How do you get a nanobody to hold on to a strand surface where greasy side chains are interspersed with polar and charged ones? The binder has to cover the hydrocarbon without stripping polar groups of water and leaving them unpaired. The target here is the ATP synthase epsilon chain from Clostridiaceae.

Target sequence: MATKFRLQVITPNKAFLDEEVEKAVIRTTQGDIAILHDHIALVAPLKIGQFTVINSKNKRFATIAGGFVHVDLDKTVVITEAAEWQEEIDLERAVEAKKRAEERLEKRRMEVDTLRAEMSLQRALNRIELAEKK

Starting nanobody, 120 residues: DVQLVESGGGLVQPGGSLRLSCAASGDISGILFTGWYRQAPGKQRELVATIYILDITDYADSVKGRFTISRDNAKNTVYLQMNSLRPEDTAVYYCNAGKLDPDGDPHYYWGQGTLVTVSS

Modelled complex:
Amino acid sequence: MATKFRLQVITPNKAFLDEEVEKAVIRTTQGDIAILHDHIALVAPLKIGQFTVINSKNKRFATIAGGFVHVDLDKTVVITEAAEWQEEIDLERAVEAKKRAEERLEKRRMEVDTLRAEMSLQRALNRIELAEKK
Amino acid sequence: DVQLVESGGGLVQPGGSLRLSCAASGDISGILFTGWYRQAPGKQRELVATIYILDITDYADSVKGRFTISRDNAKNTVYLQMNSLRPEDTAVYYCNAGKLDPDGDPHYYWGQGTLVTVSS
């Protein structure tokens, strides 16, 4: 029996996903969690990372650029600044973003908002990793 | 920092209505959702309603059709319109908000709460 729950993924620009699904795997700041239809209620902050959506025989992969997850009995809402499906990732742009983030880290080691530069690098690396799995 | 200030609580008869307000101030850019929780004495805090970016809303089953969450962006205020109130709606109502910094760090903020009493 493959009970489903409603999964919404929302970005400032669009509703990235709104579907009934069997399972989602998402990376919280405290570890990866798997969400199914009767998961206990949970509000957790998210890491930059990969997001897996499973429905019957389909597995889909996306990037999530941090945010929050709100889990309830029948519904889960993911709120994030950016999300991309694996097939939407422009690998060349992701590699360029990685280079820019690395340059910022090198230039700004002593005077710089190092956390912001590291987060930019993590986002680029995550996109590259997922795109290369195609 | 974000400050959240609730108002609009009070004593009301069963079947009555109240509108709660949650005014946000401070560094409010990057707020992704605002919501209402409630906690009755001896019970766990429960989510009542949430309004997300893009005006997507969500409600607990116990309040669907009776409560409406809405937002006035010009006033940086989120409202909870509570109609057809019942004694079991008696609780302290808390506003909360989740925000991402420009650096992507998540932060939660809570108001102090406002008491709603529904009694015959």

All structures and outcomes are computed, not measured: each change in binding reflects how a structure prediction model rates that variant's interface. Numbering is sequential along each chain, not an antibody scheme. Mutations are always in the binder, and each mutant is made from, and compared with, the best design so far, which I call the template.

At the start, the binder's CDR1 lies against target Phe68, His70 and Ile79. CDR2 covers the region around target Ile10, while CDR3 reaches Phe68 from another side and approaches a helical stretch.

The first mutant is p.Asp105Gly, in CDR3, where the aspartate only grazes target Leu115. Predicted affinity rises, and this becomes the template. Glycine makes no lasting contact, but binder Leu100 trades target Phe68 for Gly66. The gain may come from letting the loop settle differently, or from removing a carboxylate that had no partner.

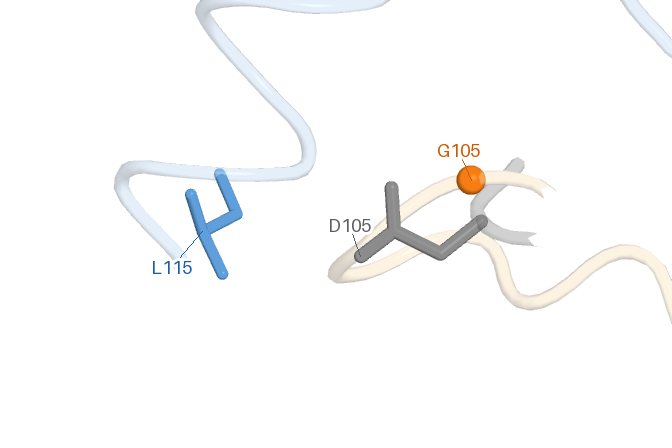
The p.Asp105Gly site with target Leu115; in close-ups the old side chain is gray, the new one orange and target residues blue. Here and below, any dashes link polar atoms that lie close in one sampled model; the text goes by what most predictions agree on, which may be fewer bonds.

In CDR2, p.Ile53Asn replaces a side chain resting against target Ile10, Thr11, Pro12 and Ile79. The swap is predicted to be harmless but no help, so the template stays. Asparagine keeps Thr11 and Pro12 and lets go of both isoleucines. Apparently a polar residue of similar size can serve here.

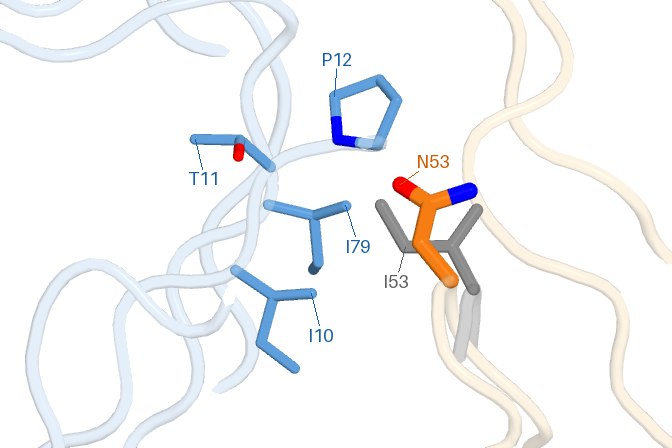
The p.Ile53Asn site with target Ile10, Thr11, Pro12 and Ile79.

The mutant p.Leu32Gln/p.Tyr52Thr/p.Leu100Tyr touches all three loops. Leu32 contacts target Phe68 and Ile79, and Leu100 contacts Gly66, Gly67 and Glu81. Tyr52 lies against Ile10, His70, Val77 and Ile79, and hydrogen-bonds to His70. The combination is predicted to destabilize the complex severely and is dropped. The model cannot place the binder reliably, so there are no new contacts to read. Losing hydrophobic cover at 32 and 52 is a plausible cause, but the blame cannot be divided.

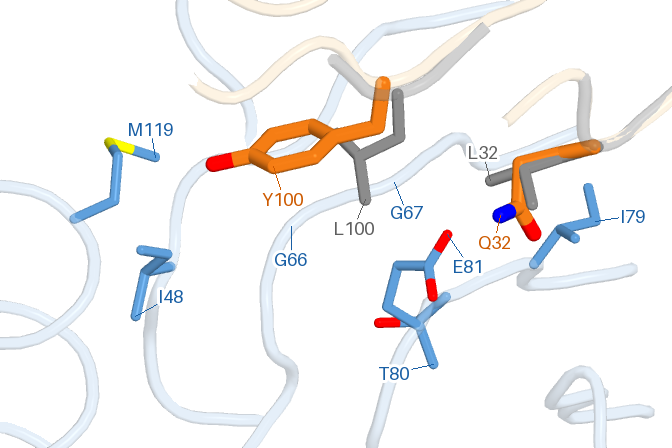
Mutations p.Leu100Tyr and p.Leu32Gln laid onto the earlier design's pose, with target residues including Gly66, Gly67, Ile79 and Glu81.

On its own, p.Tyr52Trp enlarges the ring that covers target Ile10, Val77 and Ile79 and bonds to His70. Predicted affinity falls steeply, and tyrosine stays. Again no trustworthy binding mode emerges. Being aromatic is evidently not enough: the indole may be too wide, and it cannot put a hydroxyl where tyrosine does.

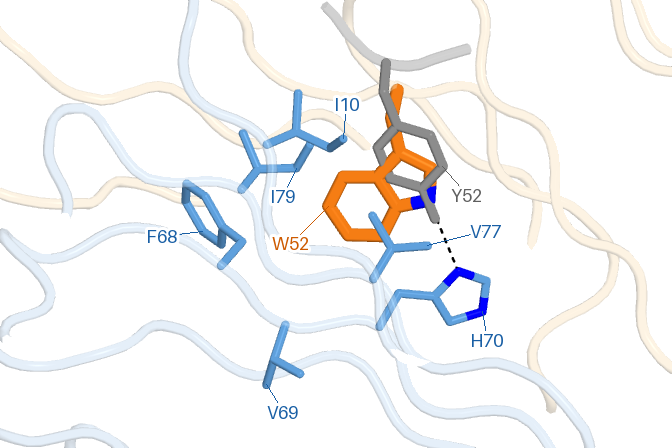
The p.Tyr52Trp site with target residues including Ile10, His70, Val77 and Ile79.

Next is p.Ile56Glu/p.Asp58Asn/p.His107Asn. In CDR2, Ile56 touches target Ile10 and Asp58 forms a salt bridge with Lys75; in CDR3, His107 just brushes Phe68. The set is predicted to stabilize the complex and becomes the template. Glu56 keeps Ile10, hydrogen-bonds to Gln8 and takes over the Lys75 salt bridge. Asn58 stays against Lys75 and hydrogen-bonds to Asp72, while Asn107 remains marginal. The backbone of binder Thr57 also bonds to Lys75, and binder Asp103 loses both a repulsion from Asp113 and a salt bridge to Arg116. The richer polar network around CDR2 is a likely explanation, though no single mutation can claim it.

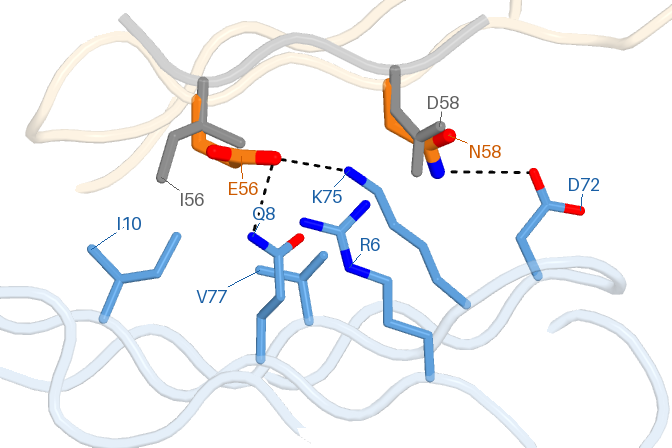
Mutations p.Ile56Glu and p.Asp58Asn with target residues including Gln8, Ile10, Asp72 and Lys75.

With p.Ile53Gly, the side chain facing target Ile10, Thr11, Pro12 and Ile79 is removed altogether. This is predicted to be harmful and is not kept. Glycine hardly reaches the target, and its neighbours rearrange: binder Tyr52 loses His70, hydrogen bond included, and Leu54 loses Ile10. New contacts from binder Leu32, Phe33 and Tyr52 do not compensate. Since asparagine is tolerated, position 53 probably needs some bulk to keep CDR2 seated.

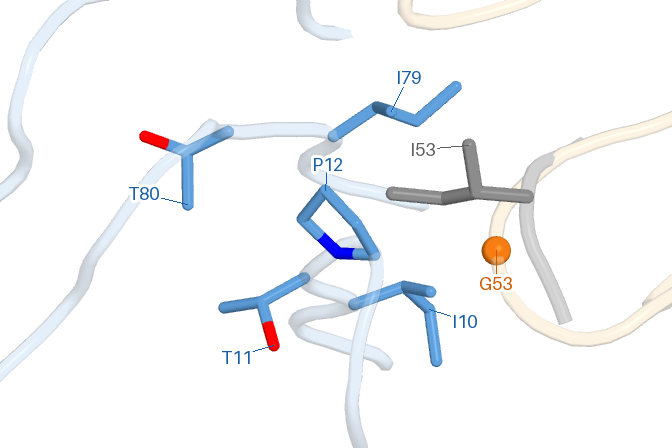
The p.Ile53Gly site with target Ile10, Thr11, Pro12, Ile79 and Thr80.

Now take p.Glu56Arg/p.Leu100Gln/p.Tyr108Glu. Glu56 engages target Gln8, Ile10 and Lys75; Leu100 sits by Gly66, Gly67 and Glu81; and Tyr108, in CDR3, covers Val43, Pro45 and Phe68. Predicted affinity goes up, making this the template. Arg56 keeps Gln8 and Ile10 and forms a salt bridge with Asp18, despite lying near Arg6. Gln100 hydrogen-bonds to the Gly67 backbone and still touches Glu81, while Glu108 retains only Phe68. Binder Asn58 now bonds to Lys75 as Thr57 lets go, binder Lys64 comes near that same lysine, and Pro106 gains Gly67. The new polar pairings may outweigh the lost aromatic surface. Either charge can seemingly work at 56, because the target offers partners of both signs.

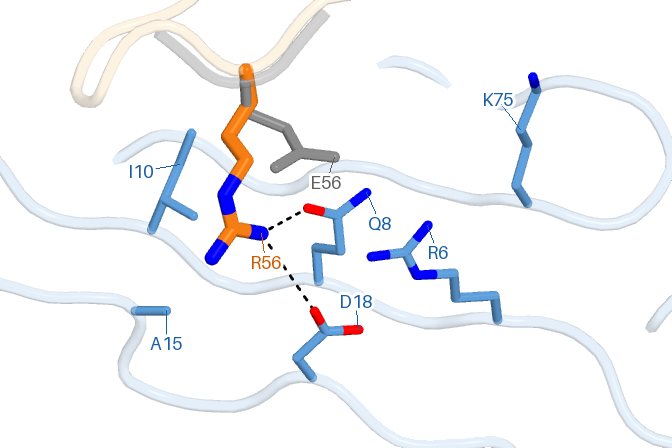
The p.Glu56Arg site with target residues including Arg6, Gln8, Ile10, Asp18 and Lys75.

In p.Leu32Phe/p.Leu54Val/p.Asp103Ser, the outgoing residues are Leu32 on target Phe68 and Ile79, Leu54 on Lys14, and Asp103 on Leu115. The result is predicted to be very harmful and is discarded. Phe32 adds Gly67, Val54 shifts to Ile10 and Pro12, and Ser103 has no stable partner. Meanwhile binder Ile53 loses Thr11, Gln100 loses Glu81 and Pro106 loses Gly67. The larger ring might be crowding CDR3 out, but the other mutations could contribute too.

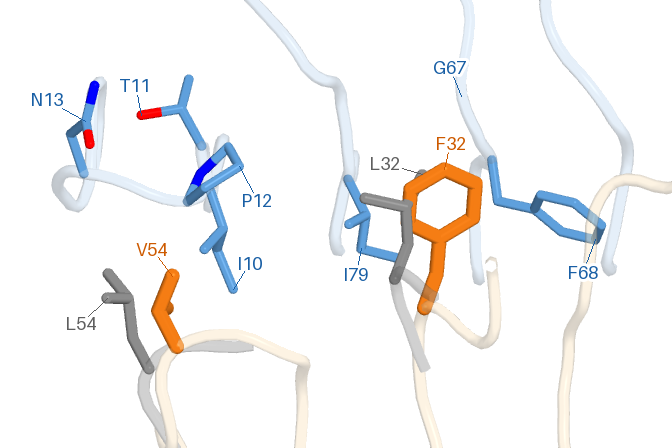
Mutations p.Leu32Phe and p.Leu54Val with target residues including Ile10, Pro12, Gly67, Phe68 and Ile79.

The mutation p.Asp103Glu lengthens the CDR3 acid that touches target Leu115. Predicted affinity is essentially unchanged, and aspartate is retained. Glutamate leans on Val112 instead, which suggests a loose contact with little preference between the two acids.

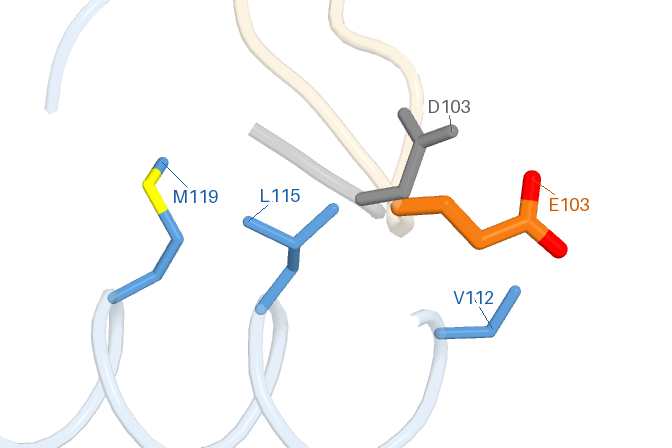
The p.Asp103Glu site with target Val112, Leu115 and Met119.

Adjacent CDR2 residues change in p.Tyr52Gly/p.Ile53Thr. Both touch target Ile10 and Ile79, with Tyr52 also holding His70 and Val77, and Ile53 reaching Thr11 and Pro12. The pair is predicted to destabilize the complex greatly and is set aside. Its docking is too uncertain to interpret. I suspect the missing ring most, given the tryptophan result, although threonine is not tested alone.

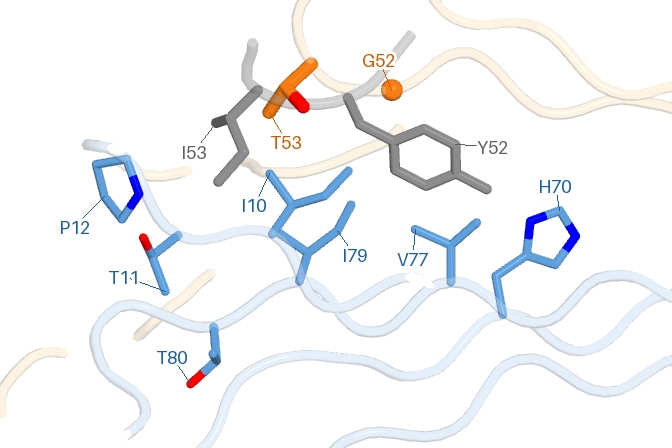
Mutations p.Ile53Thr and p.Tyr52Gly with target residues including Ile10, Pro12, His70, Val77 and Ile79.

The mutant p.Leu32Val/p.Asp101His shortens the leucine on target Phe68 and Ile79 and replaces a CDR3 aspartate that skims Met119. Predicted affinity drops sharply, so neither is carried forward. Val32 keeps both partners, and His101 finds no regular one. Elsewhere, binder Phe33 gains Val43 and framework Leu47 meets Asp72 and Leu73, while Asn58 loses its bond to Lys75 and Gln100 loses Gly67 and Glu81. The whole binder seems to shift at the expense of its hydrogen bonds, and either mutation could be responsible.

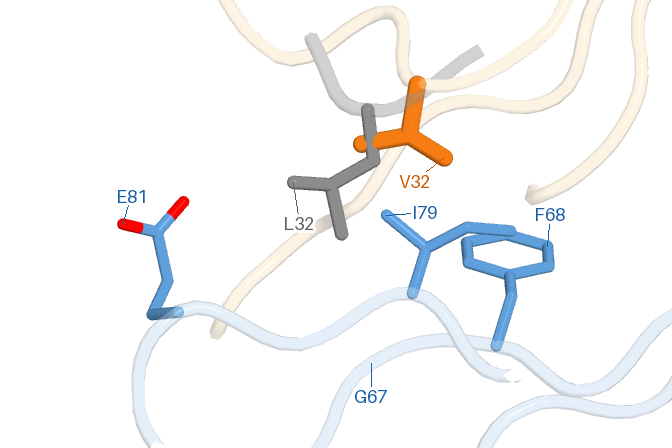
The p.Leu32Val site with target Gly67, Phe68, Ile79 and Glu81.

All the residues changed in p.Leu32Ile/p.Pro106Gln/p.Glu108Met touch target Phe68; Leu32 also meets Ile79, and Pro106 meets Pro45 and Gly67. This is predicted to be strongly harmful, and the template stands. The model settles on no dependable arrangement. Branching closer to the backbone at 32, or losing the proline's rigidity, could spoil the fit around Phe68.

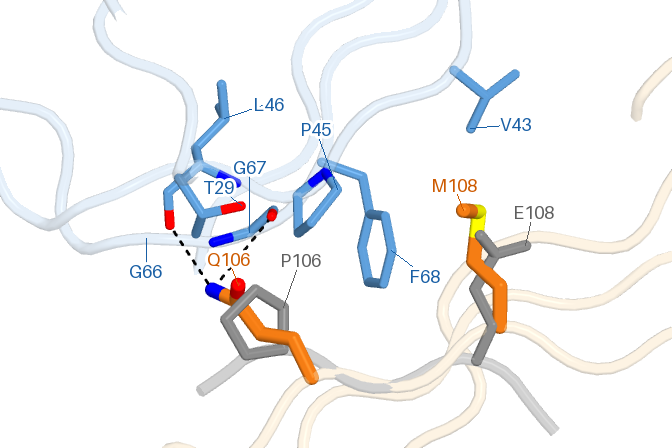
Mutations p.Pro106Gln and p.Glu108Met with target residues including Val43, Pro45, Gly67 and Phe68.

Another mutant around that ring is p.Leu32Val/p.Phe33Tyr/p.Gly98Ala. Leu32 contacts target Phe68 and Ile79, Phe33 contacts Phe68 and His70, and Gly98 in CDR3 is only just within reach of Phe68. A large fall in affinity is predicted, and the set is rejected. With no credible model of the complex, I can only guess that the shorter valine leaves a gap, or that the added hydroxyl and methyl lack room.

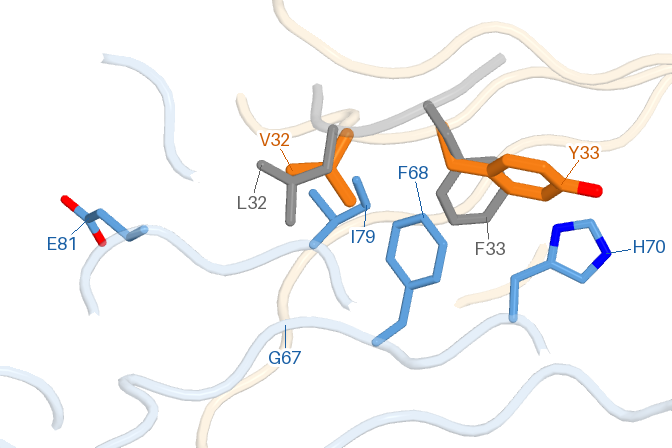
Mutations p.Leu32Val and p.Phe33Tyr with target Gly67, Phe68, His70, Ile79 and Glu81.

In p.Ile53Leu/p.Pro102Arg, Ile53 starts against target Ile10, Thr11, Pro12 and Ile79, while Pro102 in CDR3 lightly touches Arg116 and Met119. The pair is predicted to be helpful and becomes the template. Leu53 keeps the same partners, Arg102 lies against Arg116 despite their like charges, and binder Leu32 gains Gly67. The contacts do not clearly explain the gain; a better fit at 53 and an altered CDR3 shape are both possible.

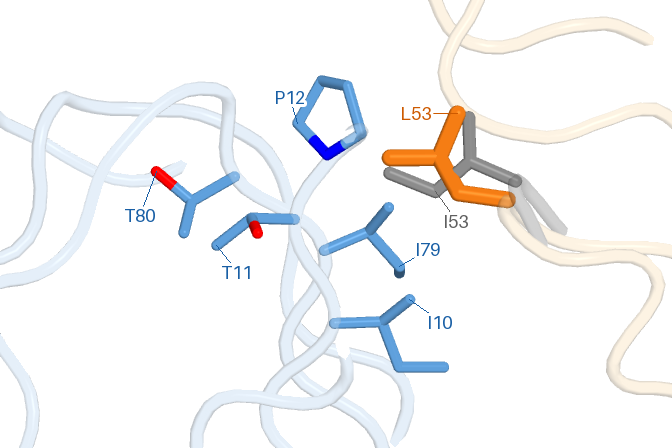
The p.Ile53Leu site with target Ile10, Thr11, Pro12, Ile79 and Thr80.

With p.Tyr52Asp, a small acid replaces the ring that bonds to target His70 and covers Val77 and Ile79. It is predicted to destabilize the complex badly, so tyrosine remains. No convincing bound orientation is found. Aspartate could in principle bond to histidine, but it is probably too short and would bring charge onto a hydrophobic patch.

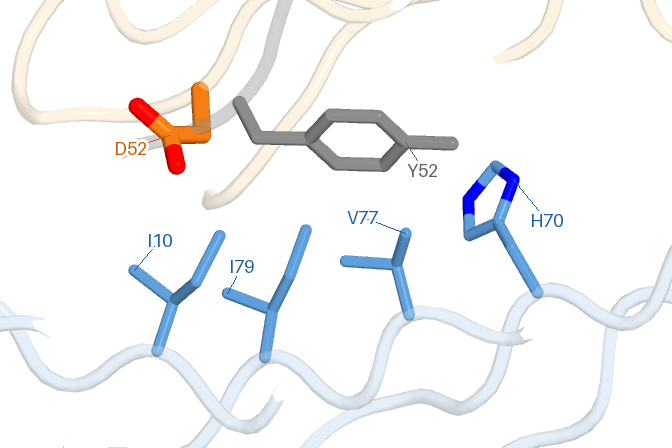
The p.Tyr52Asp site with target Ile10, His70, Val77 and Ile79.

The mutation p.Arg102Lys keeps the positive charge on the residue lying against target Arg116. It is predicted to be neutral, and arginine stays. Lysine makes only glancing contact with Arg116 and Met119, so the arginine-to-arginine contact probably contributes little.

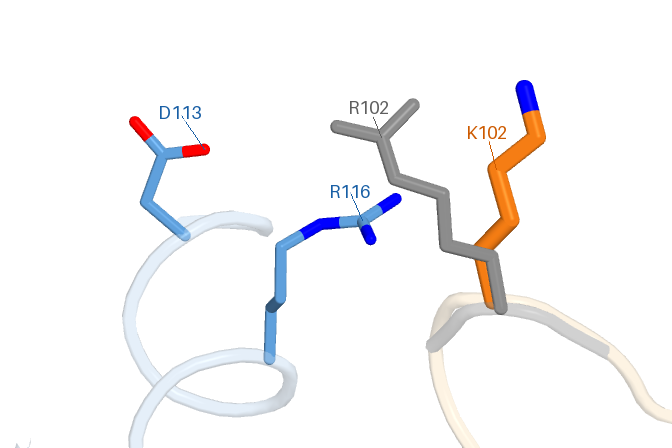
The p.Arg102Lys site with target Asp113 and Arg116.

The best design overall is therefore the template made by p.Ile53Leu/p.Pro102Arg. Relative to the start, it carries p.Ile53Leu/p.Ile56Arg/p.Asp58Asn/p.Leu100Gln/p.Pro102Arg/p.Asp105Gly/p.His107Asn/p.Tyr108Glu. Its interface is confidently modelled and its predicted affinity is much higher.

Final sequence: DVQLVESGGGLVQPGGSLRLSCAASGDISGILFTGWYRQAPGKQRELVATIYLLDRTNYADSVKGRFTISRDNAKNTVYLQMNSLRPEDTAVYYCNAGKQDRDGGPNEYWGQGTLVTVSS

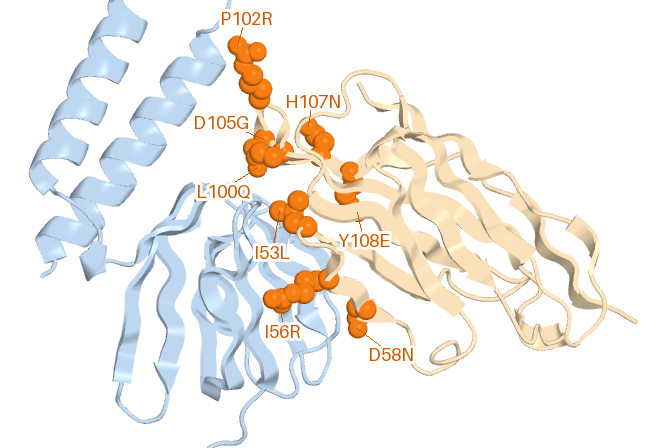
The whole final complex, with the target pale blue, the binder pale orange and side chains that differ from the start as orange spheres.

So what does this target want? The predictions favor a closely fitted hydrophobic centre over target Ile10, Phe68, Val77 and Ile79. The clearest requirement is binder Tyr52, with its hydrogen bond to His70, since neither tryptophan nor aspartate substitutes. Keep binder Leu32, Phe33 and Pro106 around Phe68 as well. Every mutant altering them is predicted to be much worse, although each also carries other mutations. Position 53 needs a medium-sized side chain, with leucine in the best design.

Around that centre, the predictions favor polar side chains with partners: a long charged residue at binder 56 reaching target Gln8 and an opposite charge, asparagine at 58 by Lys75, and glutamine at 100 on the Gly67 backbone. These too are only tested in combination. In CDR3, glycine is favored over aspartate at 105, while 102 and 103 tolerate swaps that keep their charge. Avoid replacing Tyr52, cutting position 53 down to glycine, or assuming that any hydrophobic residue can stand in for Leu32.